Biochemist: What surface does this nanobody cover on its target, a DUF1798 family protein from Staphylococcus massiliensis?

The target sequence is MDRHVLKELQVILDEIFQRFTSSKEGHAYDFYKEVVPYTKEVDAKLDLLIEEKQNIVELPYMNPMKFDNFIEHFKELTVECHFDKSRKLFIEKHKAVTYDLNYIQQHLGDIDV

The starting nanobody, numbered sequentially along its chain, is QVQLVESGGGLVQAGGSLRLSCAASGSISRFLLMGWYRQAPGKERELVAAILIRTGTTYYADSVKGRFTISRDNAKNTVYLQMNSLKPEDTAVYYCAALDRANGDLYWGQGTQVTVSS

In silico complex, binder last:
Amino acid sequence: MDRHVLKELQVILDEIFQRFTSSKEGHAYDFYKEVVPYTKEVDAKLDLLIEEKQNIVELPYMNPMKFDNFIEHFKELTVECHFDKSRKLFIEKHKAVTYDLNYIQQHLGDIDV
Amino acid sequence: QVQLVESGGGLVQAGGSLRLSCAASGSISRFLLMGWYRQAPGKERELVAAILIRTGTTYYADSVKGRFTISRDNAKNTVYLQMNSLKPEDTAVYYCAALDRANGDLYWGQGTQVTVSS
């Protein structure tokens, strides 16, 4: 697994949070010109992580369902961050996705040895 | 190819109601998001309402909040837009759109005309 992809995805989660903050402050994102291209860009990077699914689901406390939920929630965040919605629900999902990504980054290197 | 077919448009007096339907040619579970967009003459296409297919979470443009309701029926592979308290400003071609869960591609229907007369 190229660890640069995991780092890029961590940067993307920070960008997602920044976009959410901008949405709460009243910035309106154009769905067709801004949101759709952003989701497509992130999906392409997530596909690289999905290629490693068989290795990732063998990690302790990981399984196919948890991995699939992590991917799905990540994709949902790329849409949700562009709308002025409940801060609590967004932050809870963002924290959960961030935790899973950090777990994968920390433990996937142990398998490579 | 994904096909999205809108129906339910027409002419209605201000204060009236219409229900739009968008039938997908396959399972809507393949989509992350489905929604309704509208375009009035000389204006850009704008989001009206959207629904996350997995969770049912809904989003609305400020101009339609409280008047429009988006919903889905997974068994019928259909998304609906209930439009109440219609205003002349709601006059537009309404498009169904679906965002592919796997690759982020956006698919469009051909549109249905909604005309609200005063």

Structural biologist: It covers a helical face rich in charged residues, including the target's K40, D43, E72, K75, E76 and E80, with loops alongside presenting the aromatic F31, Y32 and F83. All the structures and outcomes here are computed, and none is measured.

Biochemist: Substitutions are in the nanobody, and the parent is the best design so far. What do R101→S and D105→E do in CDR3?

Structural biologist: Together they give a large predicted loss. In the parent, R101 forms a salt bridge with the target's E72, and D105 another with its K40. Serine removes one charge and glutamate extends the other, but the mutant cannot be placed reliably, so its contacts are unknown.

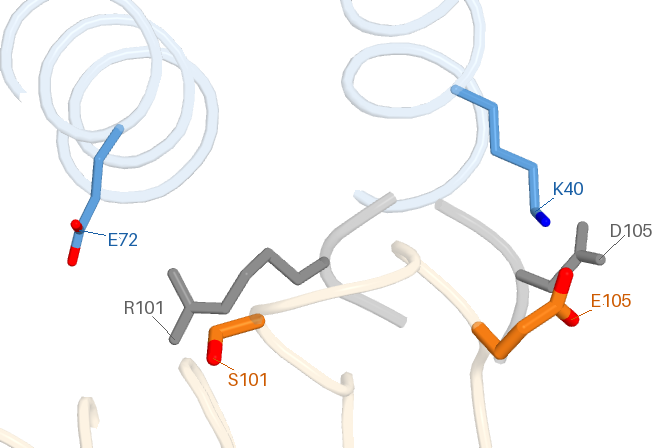
R101→S and D105→E near target K40 and E72, with old side chains gray, new ones orange and target residues blue. Here and below, any dashes link polar atoms that lie close in one sampled model; the discussion ignores those that don't recur across predictions.

Biochemist: And R54→Q with Y59→V, in CDR2?

Structural biologist: That mutant scores below the parent. R54 pairs with the target's E76 and hydrogen-bonds to its H73, while Y59 lies against target F83 and K85. Losing a charge and a broad ring could both matter, though the new complex is too uncertain to tell.

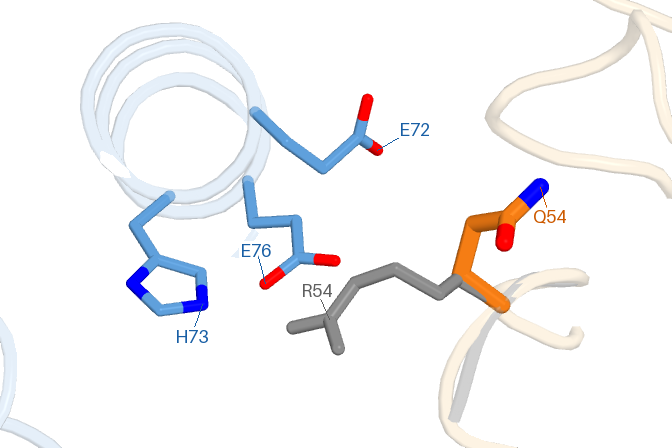
R54→Q, overlaid on the parent's pose, with target E72, H73 and E76.

Biochemist: How about R54→Y, with L99→N in CDR3?

Structural biologist: The pair is computed to be strongly unfavorable, with no dependable binding mode. Tyrosine cannot replace arginine's charge beside the target's E72 and E76. L99 only grazes target V36, T39 and V79, but a polar amide may suit those largely nonpolar neighbors poorly.

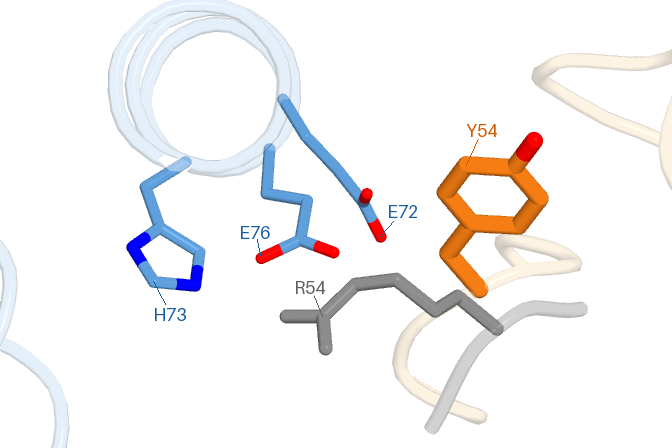
R54→Y with target E72, H73 and E76.

Biochemist: What happens with L52→N and R54→T, both in CDR2?

Structural biologist: They are expected to hurt badly. L52 rests against the target's E80, and R54 reaches its E76. Two short polar side chains plausibly give up both the packing and the charge pairing, although the model settles on no clear arrangement.

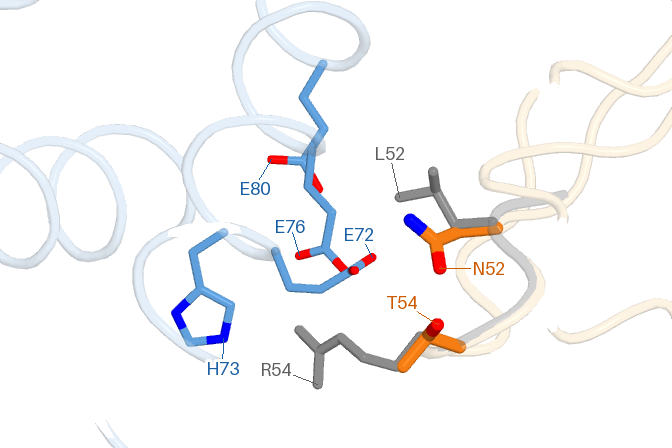
R54→T and L52→N, overlaid on the parent's pose, with target E72, H73, E76 and E80.

Biochemist: Suppose L33→R in CDR1 accompanies L52→Y?

Structural biologist: The result scores far below the parent and has no trustworthy placement. L33 sits against the target's F31 and V79, a greasy spot where burying a charge is probably costly. Tyrosine also adds bulk beside target E80, so either could be responsible.

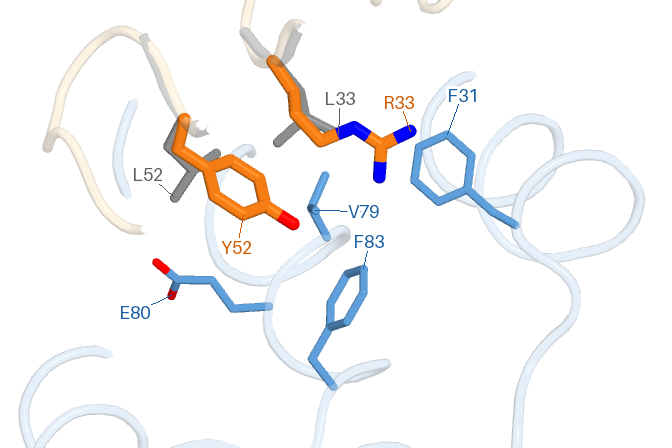
L33→R and L52→Y, overlaid on the parent's pose, with target F31, V79, E80 and F83.

Biochemist: What of L32→Y in CDR1, with L52→I?

Structural biologist: That is a predicted loss. L32 leans on the target's K75 and E76, whose side chains have nonpolar stems. A ring needs more room there, and isoleucine at 52 branches nearer the backbone than leucine. Either might disturb the fit, but the mutant's geometry is uncertain.

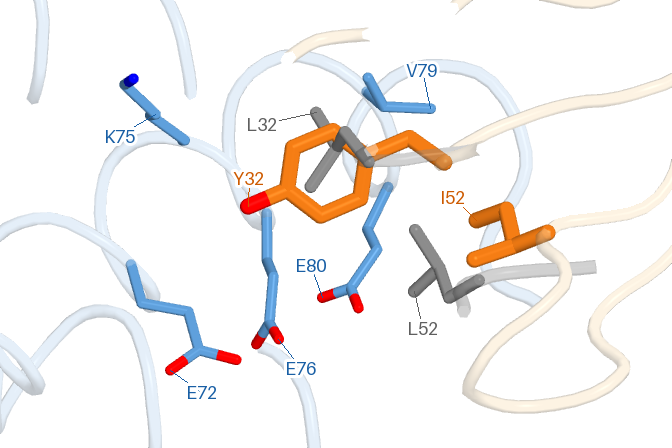
L32→Y and L52→I with target E72, K75, E76, V79 and E80.

Biochemist: And L52→W together with L106→I in CDR3?

Structural biologist: These are computed to be highly unfavorable. L106 nestles against the target's Y32 and V36, and isoleucine changes its shape. Tryptophan may be too large beside target E80, though without a reliable complex I cannot separate the effects.

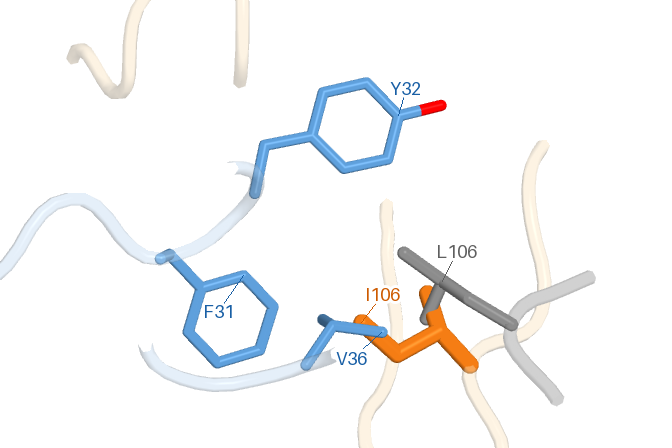
L106→I with target F31, Y32 and V36.

Biochemist: Where do R101→N and G104→A, in CDR3, leave things?

Structural biologist: About level with the parent. N101 keeps the backbone hydrogen bond to the target's K75 but loses the salt bridge to its E72. A104 trades glycine's backbone bond to target D43 for packing against T39, K40 and D43. The effects may be small or may cancel, and the parent stays.

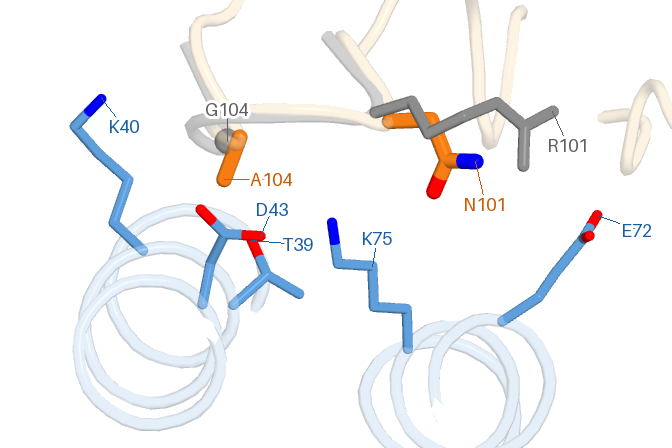
G104→A and R101→N with target T39, K40, D43, E72 and K75.

Biochemist: What about L52→M and Y59→F?

Structural biologist: This is a predicted gain, and the mutant becomes the parent. Flexible methionine extends position 52's contact from the target's E80 to its E76 and V79. F59, lacking the hydroxyl, stays against target F83 but leaves K85, and the binder's L33 loses touch with target V79. Broader nonpolar packing may help, though neither substitution is tested alone.

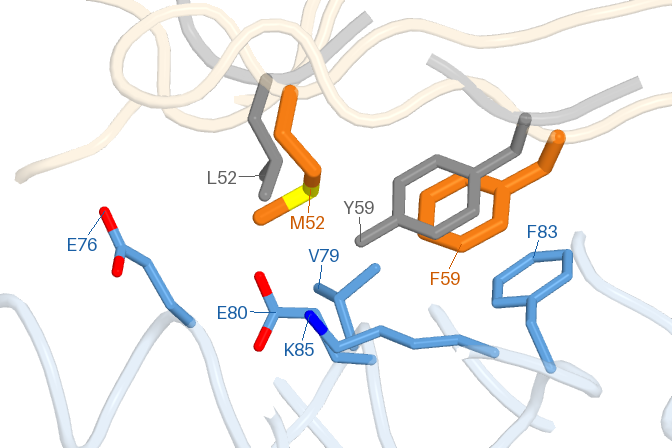
Y59→F and L52→M with target E76, V79, E80, F83 and K85.

Biochemist: How does F59→Y fare alongside D105→E?

Structural biologist: It scores below the new parent. Either ring meets the target's F83, and either acid forms a salt bridge with its K40, so the contacts do not explain the drop.

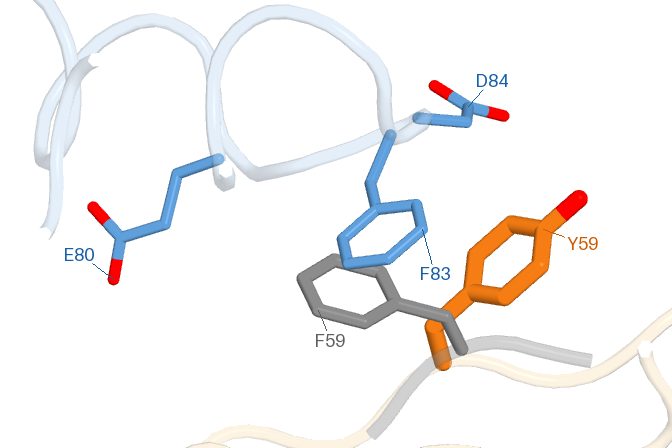
F59→Y with target E80, F83 and D84.

Biochemist: And T55→S in CDR2, with G104→S?

Structural biologist: They are computed to be favorable, and both carry forward. S104 keeps the backbone bond to the target's D43, adds hydrogen bonds to its T39 and D43, and fits against its T39 and K40. The binder's N103 gains a backbone bond to target K40, while R54 exchanges target H73 for N69. Position 55 makes only glancing contact before and after, so I suspect the small hydroxyl at 104 matters more.

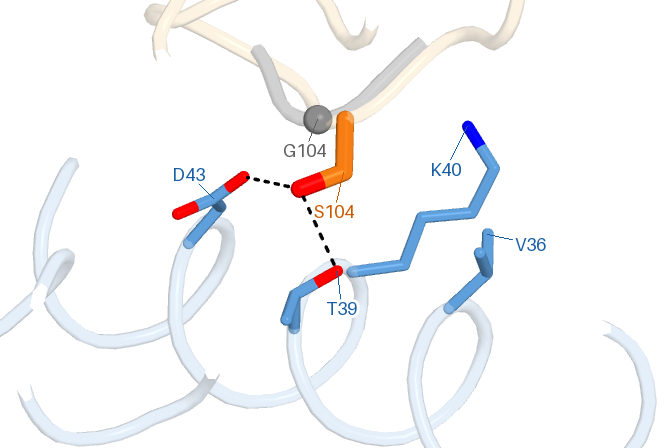
G104→S with target V36, T39, K40 and D43.

Biochemist: What comes of L99→T and A102→D in CDR3?

Structural biologist: A large predicted loss. L99 touches the target's V36 in this parent, whereas threonine makes no lasting contact. D102 loses alanine's backbone bond to target K75 and brings a negative charge near target D43 and D47, which may repel it.

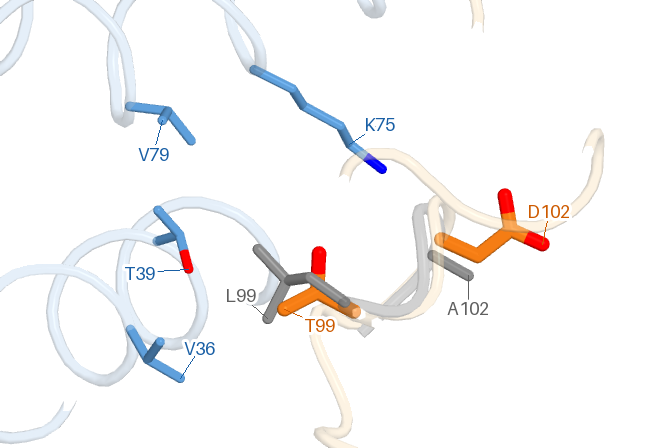
A102→D and L99→T with target V36, T39, K75 and V79.

Biochemist: Then S55→R with S104→I?

Structural biologist: That mutant scores well below the parent. I104 still touches the target's T39, K40 and D43, but serine's hydrogen bonds are gone. R55 contacts target K93, putting two positive charges together. Lost bonding and repulsion are both plausible causes.

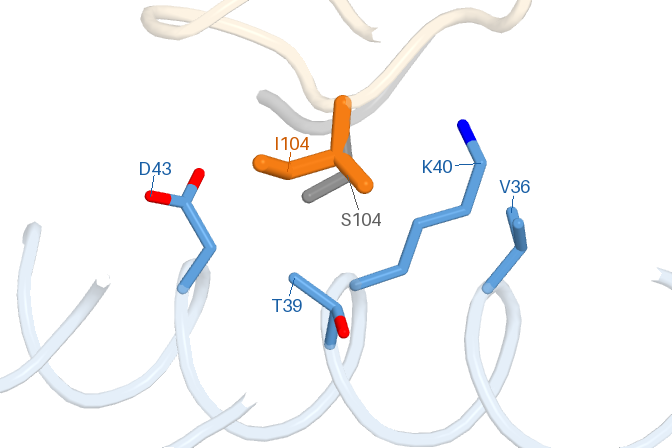
S104→I with target V36, T39, K40 and D43.

Biochemist: What do A102→Y and D105→Q do?

Structural biologist: They are expected to hurt. Y102 gives up the backbone bond to the target's K75, and neutral Q105 merely brushes target K40, where aspartate forms a salt bridge. The binder's N103 also loses its bond to that lysine, suggesting a more loosely anchored CDR3.

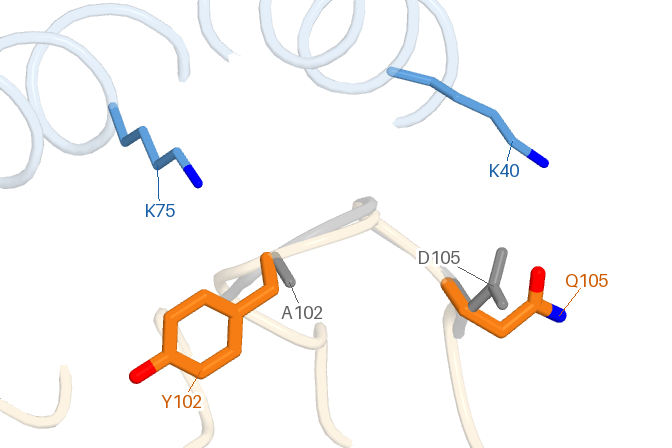
A102→Y and D105→Q with target K40 and K75.

Biochemist: And M52→G with L99→T?

Structural biologist: The combination is computed to be very unfavorable, and its placement is unresolved. Glycine removes the side chain covering the target's E76 and V79, and threonine shortens the one reaching its V36. Both probably cost nonpolar packing.

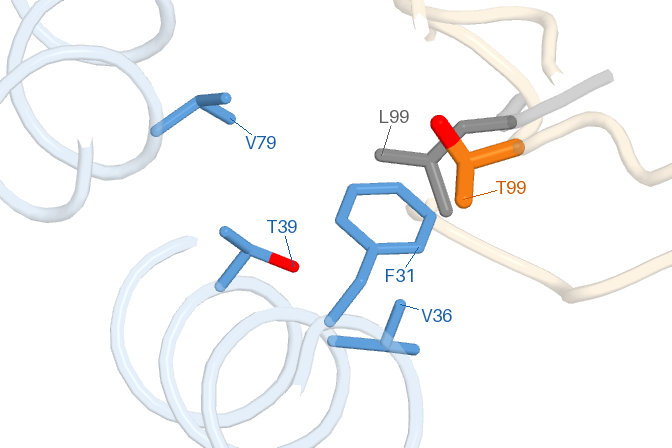
L99→T with target F31, V36, T39 and V79.

Biochemist: How about M52→L and T58→D, in CDR2?

Structural biologist: That scores above the parent and replaces it. D58 keeps threonine's backbone bond to the target's K85 and adds a salt bridge to it. The restored leucine contacts target E76, V79 and E80, and the binder's F59 now reaches that valine too. The charge pair is a likely contributor, but it is not isolated.

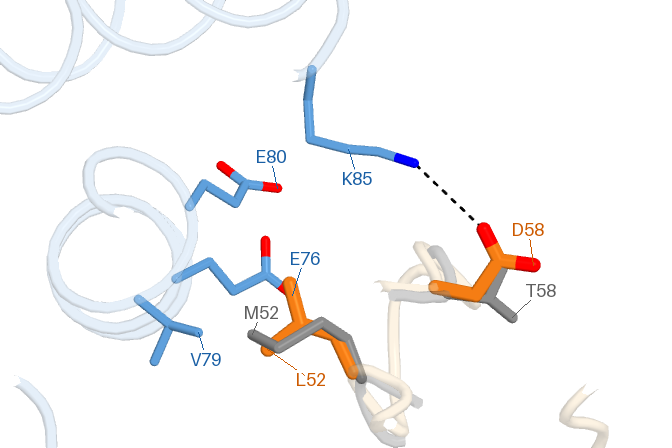
M52→L and T58→D with target E76, V79, E80 and K85.

Biochemist: What about L52→Y with D105→W?

Structural biologist: They bring a steep predicted loss, with no credible docking. Tyrosine may crowd the spot leucine fills against the target's E76, V79 and E80, and tryptophan cannot form aspartate's salt bridge with its K40.

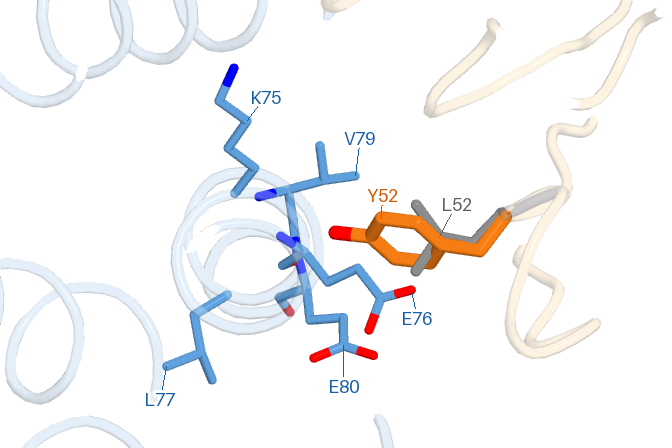
L52→Y, overlaid on the parent's pose, with target K75, E76, L77, V79 and E80.

Biochemist: Which design is best overall?

Structural biologist: The one carrying T55→S, T58→D, Y59→F and G104→S, with leucine back at 52. It scores far above the start, and its interface is predicted with confidence.

Its sequence is QVQLVESGGGLVQAGGSLRLSCAASGSISRFLLMGWYRQAPGKERELVAAILIRSGTDFYADSVKGRFTISRDNAKNTVYLQMNSLKPEDTAVYYCAALDRANSDLYWGQGTQVTVSS

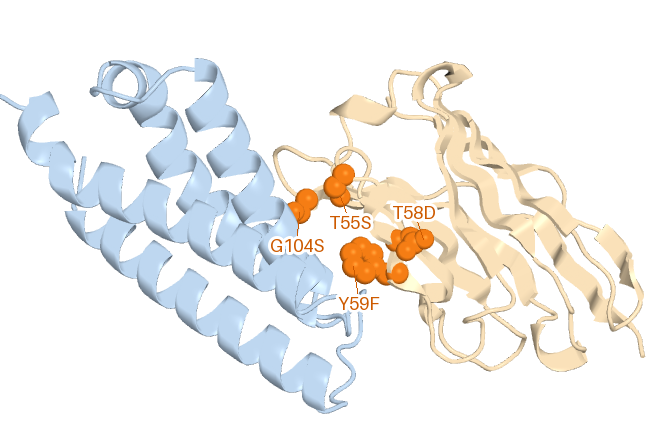
The whole final complex, with the target pale blue, the binder pale orange and side chains that differ from the start as orange spheres.

Biochemist: So what does this target want from a binder?

Structural biologist: The predictions favor nonpolar packing combined with matched charges. The binder's L33, L47, L52 and F59 cover the patch formed by target F31, V79 and F83, with leucine or methionine suiting position 52. L99 meets target V36, and L106 and W108 meet target Y32. Framework residues Y37 and E44, never varied, contact target F31 and K33 respectively.

Among polar contacts, the predictions favor aspartates at binder positions 58 and 105 for target K85 and K40, and a small hydrogen-bonding serine at 104 for target T39 and D43. Arginines at 54 and 101 face target E72, though 101 appears more negotiable. Alanine at 102 preserves a backbone bond to target K75.

They disfavor aromatic, short polar or absent side chains at binder position 52, polar ones at 99, bulk at 102 or 104, and loss of the charge at 54 or 105. Arginine at 33 or 55 and aspartate at 102 also appear in poorly scoring mutants. Because every mutant pairs two substitutions, each single-position preference remains an inference.